Designing a minibinder against a bacterial transcriptional regulator

A helical surface that mixes greasy side chains with charged ones poses a chemical problem: a partner must cover the hydrocarbon without stranding charges away from water. The target here, a bacterial transcriptional regulator, offers such a surface to a 63-residue minibinder.

Target sequence: MLRRRKNKTPPLPPLCPLTECMRLLGGAWTANIVWRLSGDPRRFSELRSDIPRISAKVLSAKLRALEENGVLTRHAVASSPPSVEYALTPLGRELLPVIDTIVQVGMKLQRMQAAMPRSAPGSPRRPRAPATHRT

Starting binder: SNEEIKRELARKLGEALEYMIENGLINEEALRYFREIAKAIDEGDLRRAREILEELLEYLESQ

Predicted starting complex, target first:
């Protein structure tokens, strides 16, 4: 509904539930990537660790798109093995309040969905003691 | 319902973010809109949040 284009490009493929999910996930990847860069520059492997479930292919494509749009820069790091770091540009830093807003909205929605009361207050399932495994 | 409205708000905010990036429309006015939307959501005023989101989209389109 909110797709507004100023020029007429070929139409996208017909919408489907998977397309809707990929659009949402793509938005989540972009916002997550920018958010993770809000502090220090990050290496590719660090971003992969920071964002579970993102594939290397998807992360690489998103980083390339963000660089092309002037949101972040990429620079080589003298290391072993050689690697690259990504950092927000001044323009990218101006996105941080936007990202914060989107994250806060998403978190509030997640909390409201997850805040359903337990259906059986005296249920046989007792509260789980925290199982801390420090191995 | 409120849950459906909140999901729609989150989806449209993500779309606005992508639109801003793709069209180079990252600026303080757009940021102000996002902050006002977040405030309205914190206050539980989802109707106001949706209205402000529509204003943001009109602003972005006019740029």
């Amino acid at each position: 509904m909110l797709r507004r284009r100023k020029n007429k490009t070929p139409p996208l493929p017909p919408l489907c539930p998977l397309t809707e999910c990929m659009r949402l996930l793509g938005g989540a990847w972009t916002a997550n990537i920018v958010w993770r860069l809000s502090g220090d520059p990050r290496r590719f492997s660090e971003l992969r660790s920071d964002i579970p479930r993102i594939s290397a292919k998807v992360l690489s494509a998103k980083l390339r798109a963000l660089e092309e749009n002037g949101v972040l820069t990429r620079h080589a790091v003298a290391s072993s093995p050689p690697s690259v770091e990504y950092a927000l540009t001044p323009l990218g830093r101006e996105l941080l309040p936007v990202i914060d807003t989107i994250v806060q909205v998403g978190m509030k929605l997640q909390r409201m969905q997850a805040a359903m009361p337990r259906s059986a207050p005296g249920s046989p399932r007792r509260p789980r003691a925290p199982a801390t495994h420090r191995t | 319902s409120n849950e459906e409205i909140k999901r729609e708000l989150a989806r449209k905010l993500g779309e606005a973010l992508e639109y801003m990036i793709e069209n180079g429309l990252i600026n303080e006015e757009a940021l102000r809109y996002f902050r006002e939307i977040a405030k309205a959501i914190d206050e539980g005023d989802l109707r106001r949040a949706r209205e402000i989101l529509e204003e943001l989209l009109e602003y972005l389109e006019s740029q």

Every structure and binding effect described here is computed by a predictive model rather than measured. Each candidate is made from the best design so far, the incumbent, and compared with it. Substitutions always belong to the binder.

Problem. The starting binder has no reliable placement on the target, so its contacts are unknown. What does Phe34Ser, in helix 2, do?

Solution. Computed binding goes down. The placement stays uncertain, so no contact explains the cost of losing the ring.

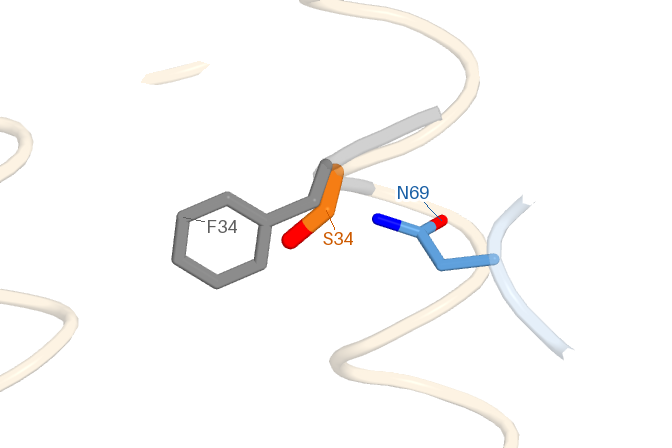
Phe34Ser near target Asn69, with the old side chain gray, the new one orange and target residues blue. Dashes in these pictures mark polar contacts in a single prediction; the discussion ignores those that don't recur across predictions.

Problem. Glu18Ala removes a charge from helix 1, again with no known partner. How does it fare?

Solution. It is predicted to be harmful. This candidate also lacks a dependable pose, leaving the cause open.

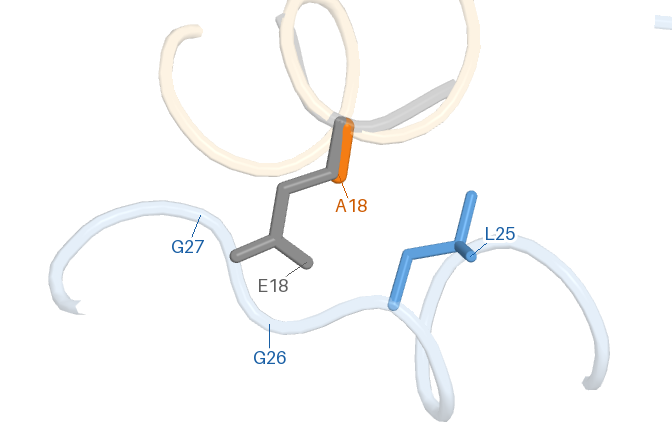
Glu18Ala with target Leu25, Gly26 and Gly27.

Problem. Leu13Val shortens a helix 1 side chain whose contacts are undefined. What follows?

Solution. The predicted effect is negative. No trustworthy interface emerges, though valine's weaker preference for helices may contribute.

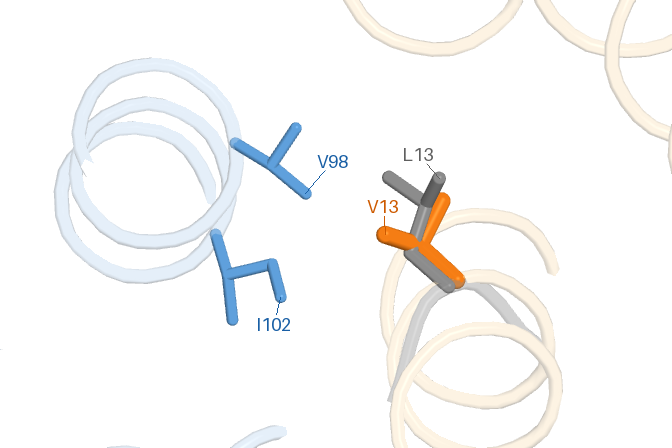
Leu13Val with target Val98 and Ile102.

Problem. What if Asp42Leu replaces a helix 2 acid, with no assigned partner, by hydrocarbon?

Solution. This is predicted to diminish binding, for reasons the unresolved docking cannot reveal. The starting design remains the incumbent.

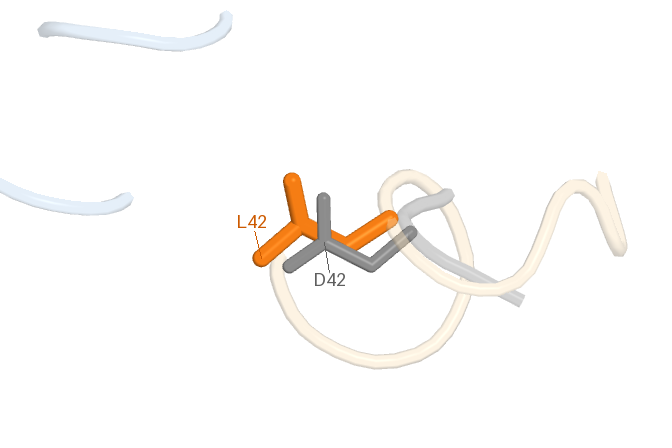
Asp42Leu, with no target residue near enough to draw.

Problem. Gly24Arg adds a long, charged side chain to the loop after helix 1, where glycine has no established contact. What happens?

Solution. Computed binding goes up, and this candidate becomes the incumbent. The binder now has a credible pose, with its Arg24 hydrogen bonding to the backbone of target Asn69. Arginine may supply an anchor, or replacing glycine may steady the loop.

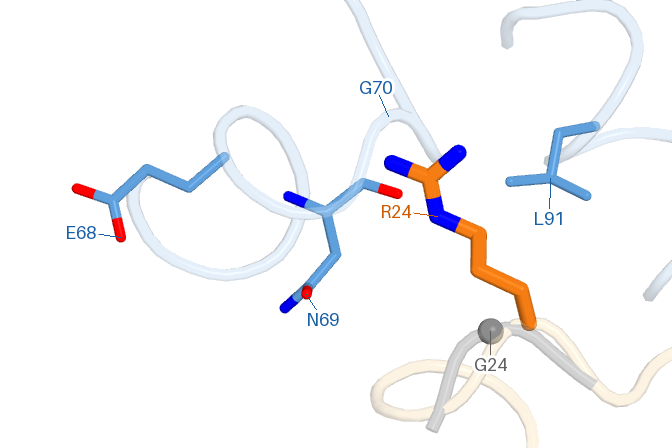
Gly24Arg with target Glu68, Asn69, Gly70 and Leu91.

Problem. Binder Glu18 now rests against target Thr30, hydrogen bonds to it and forms a salt bridge with target Lys62. What does Glu18Arg do?

Solution. It is predicted to be very harmful. The defined pose disappears, plausibly because a positive charge now faces the target's lysine. The earlier alanine result also fits a need for the acid.

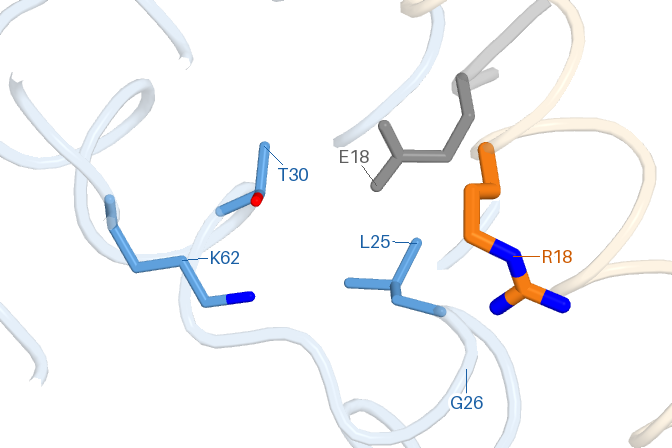
Glu18Arg with target Leu25, Gly26, Thr30 and Lys62.

Problem. Binder Phe34 lies against target Val98, Thr101 and Ile102. How does Phe34Gln fare?

Solution. Computed binding falls, and the binder can no longer be placed reliably. Like serine, polar glutamine probably cannot replace a ring on this largely nonpolar patch.

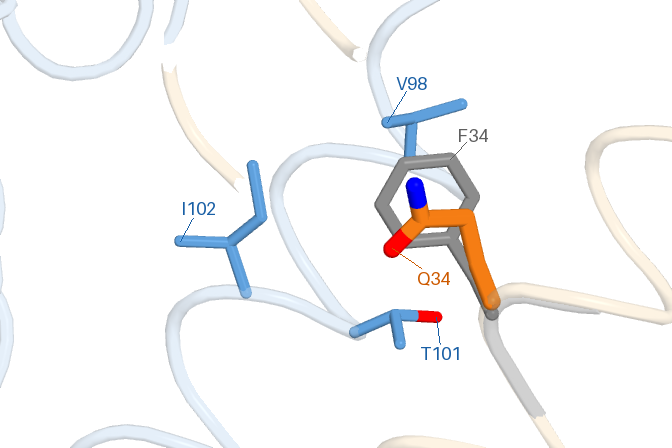
Phe34Gln overlaid on the incumbent's pose, with target Val98, Thr101 and Ile102.

Problem. In helix 1, binder Ala10 touches target Leu24 and Leu25. What comes of enlarging it with Ala10Ile?

Solution. Predicted binding is about unchanged, and the incumbent stays. Isoleucine reaches target Cys21, Leu25, Val105 and Leu109, but binder Leu17 loses packing and binder Arg24 loses its hydrogen bond. Gains and losses may cancel.

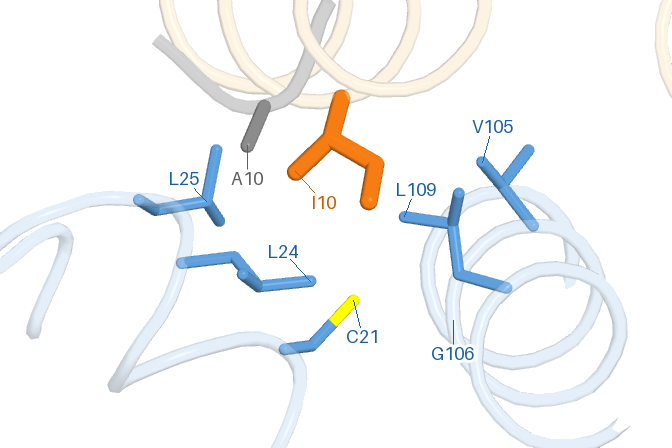
Ala10Ile with target Cys21, Leu24, Leu25, Val105 and Leu109.

Problem. Binder Glu3 in helix 1 grazes target Gln113, binder Leu25 in the loop has no lasting contact, and binder Ala38 in helix 2 brushes target Thr101 and Val105. What does Glu3Gln/Leu25Gln/Ala38Lys do?

Solution. The predicted effect is positive, and all three substitutions are carried forward. Binder Lys38 packs against target Asp100 and forms a salt bridge with it. Binder Gln3 skims target Leu109 and Met112, while binder Gln25 stays unengaged. Elsewhere, binder Leu17 trades target Ile102 for Leu95 and Val98. The charge pair is a plausible contributor, but no substitution is tested alone.

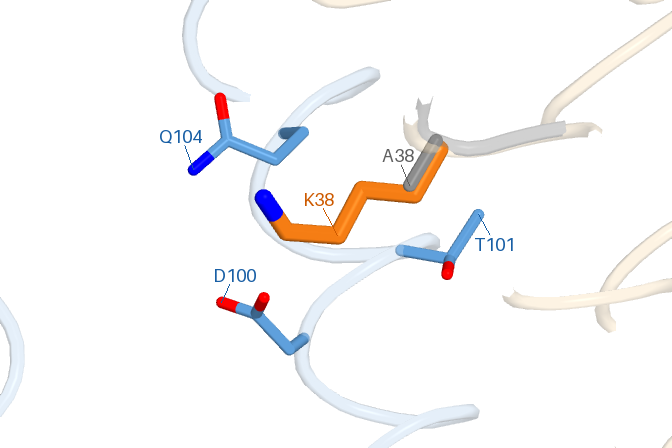
Ala38Lys with target Asp100, Thr101 and Gln104.

Problem. Binder Lys6, in helix 1, leans on target Lys108 and Leu109. What is the effect of Lys6Leu?

Solution. It is predicted to boost binding greatly, giving a new incumbent. Leucine keeps both neighbors and adds target Val105, although binder Lys38 loses its salt bridge. Leucine probably buries this greasy patch better while removing repulsion from target Lys108.

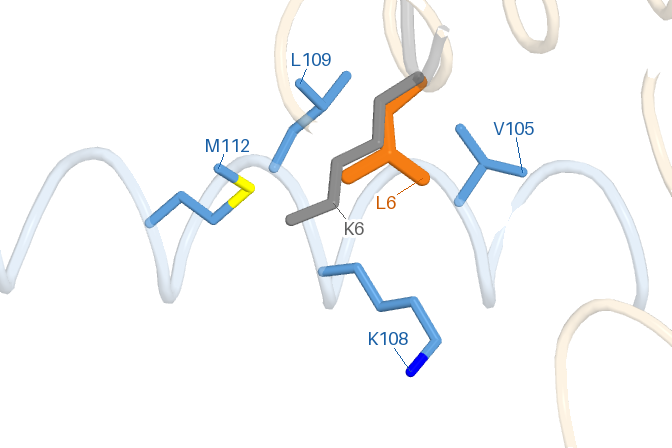
Lys6Leu with target Val105, Lys108, Leu109 and Met112.

Problem. Binder Glu18 pairs with target Thr30 and Lys62. In helix 2, binder Leu31 touches target Glu94, and binder Ile41 meets target Gln104 and Lys108. How does Glu18Phe/Leu31Tyr/Ile41Ala fare?

Solution. Computed binding drops sharply. The phenylalanine sits on target Gly26, the tyrosine hydrogen bonds to target Glu94, and the alanine's backbone hydrogen bonds to target Lys108. Losing the acid's partners fits the earlier results at that position, though the other substitutions may share the blame.

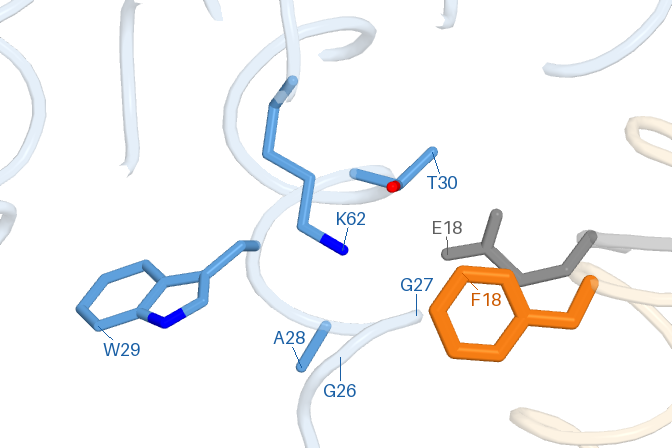
Glu18Phe with target Gly26, Trp29, Thr30 and Lys62.

Problem. Binder Leu6 covers target Val105, Lys108 and Leu109, binder Arg24 now hydrogen bonds to the backbone of target Glu68, and binder Leu56 in helix 3 has no persistent contact. What does Leu6Lys/Arg24Gly/Leu56Phe do?

Solution. The predicted effect is strongly negative. The lysine meets target Leu109 and Met112, the glycine only grazes target Asn69, and the phenylalanine finds no steady partner. Undoing two earlier gains is the likely cause.

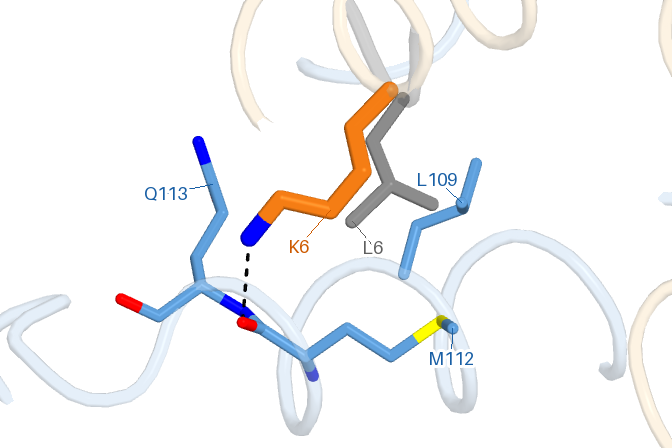
Leu6Lys with target Leu109, Met112 and Gln113.

Problem. Binder Asn2, early in helix 1, touches target Met112, while binder Leu6 and Leu31 have the partners just described. What follows from Asn2Val/Leu6Ile/Leu31Val?

Solution. The set is predicted to be harmless but no real gain, so it is not kept. Binder Val2 retains target Met112, binder Ile6 meets target Lys108, Leu109 and Met112, and binder Val31 shifts to target Pro97. Isoleucine seems to preserve the nonpolar character that suits position 6.

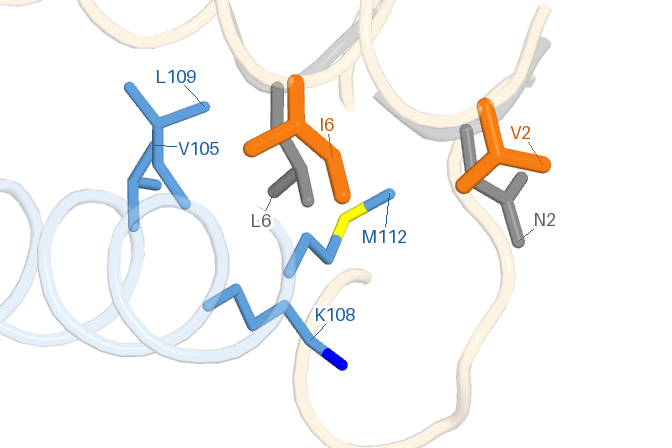
Leu6Ile and Asn2Val with target Val105, Lys108, Leu109 and Met112.

Problem. The binder's loop residue Ile26 nestles against target Leu91 and Leu95. What does Ile26Tyr do?

Solution. Computed binding goes down steeply. Tyrosine touches the same leucines, and binder Lys38 even regains its salt bridge, so the contacts do not explain the drop. A bulky ring with a hydroxyl may fit poorly here.

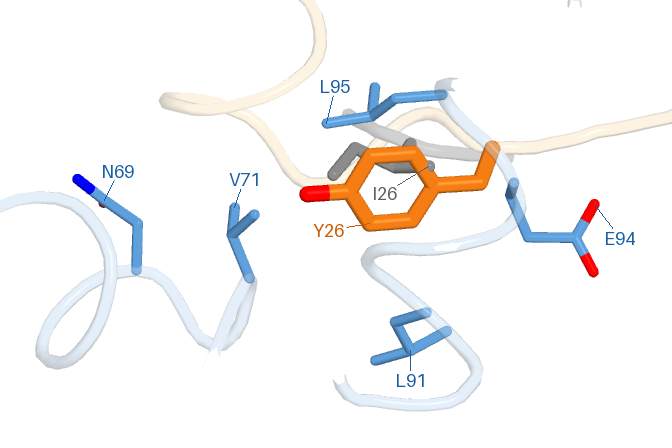
Ile26Tyr with target Asn69, Val71, Leu91, Glu94 and Leu95.

Problem. Binder Gln3 touches target Met112, binder Arg7 in helix 1 skims target Leu24, Leu109 and Gln113, and binder Leu31 meets target Glu94. How does Gln3Leu/Arg7Leu/Leu31Pro fare?

Solution. It is predicted to diminish binding. Binder Leu7 reaches target Pro17 and Cys21, but binder Leu3 makes only glancing contact and the proline makes none that lasts. Binder Glu18 also loses its hydrogen bond to target Thr30. Proline may disturb helix 2, though its effect is not isolated.

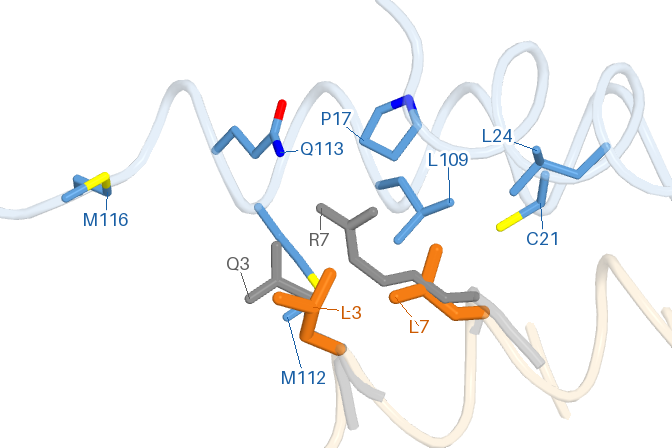
Arg7Leu and Gln3Leu with target Pro17, Cys21, Leu109 and Met112.

Problem. Binder Arg24 hydrogen bonds to the backbone of target Glu68, binder Phe34 rests on target Val98, and binder Asp42 hydrogen bonds to target Gln104. What does Arg24His/Phe34Tyr/Asp42Met do?

Solution. The predicted effect is roughly neutral, and the incumbent stands. Histidine lies against target Asn69, tyrosine against target Val98 and Thr101, and methionine against target Gln104. New packing and a restored salt bridge from binder Lys38 may offset the lost hydrogen bonds, while tyrosine preserves the ring.

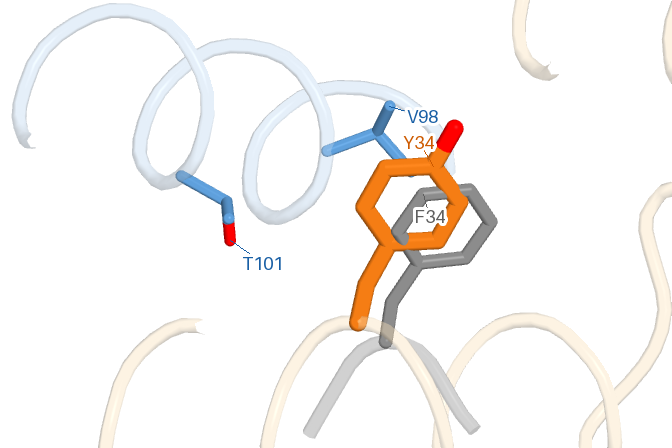
Phe34Tyr with target Val98 and Thr101.

The best design overall carries Glu3Gln/Lys6Leu/Gly24Arg/Leu25Gln/Ala38Lys. Its predicted binding is far better than the start's, and its interface is modelled with confidence.

Final binder: SNQEILRELARKLGEALEYMIENRQINEEALRYFREIKKAIDEGDLRRAREILEELLEYLESQ

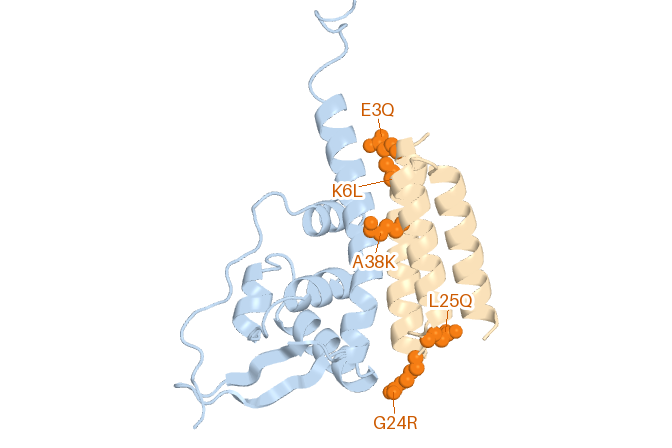
The final complex, with the target pale blue, the binder pale orange and side chains that differ from the start as orange spheres.

The predictions favor a nonpolar stripe on helix 1, where binder Leu6, Leu9, Leu13, Leu17 and Ile21 cover target residues including Leu95, Val98, Ile102, Val105 and Leu109. The clearest evidence is at position 6, which prefers leucine to lysine. Alongside the stripe, the binder does best with isoleucine rather than tyrosine at 26 and with an aromatic ring at 34, while its Leu31 and Ile41 extend the packing.

Around this core, the predictions favor matched polar groups: glutamate at binder position 18 for target Thr30 and Lys62, arginine or perhaps histidine at 24 for target Glu68 and Asn69, and aspartate or perhaps methionine at 42 for target Gln104. They argue against removing or reversing the binder's charge at 18, and against valine at 13, glycine at 24, serine or glutamine at 34 and leucine at 42.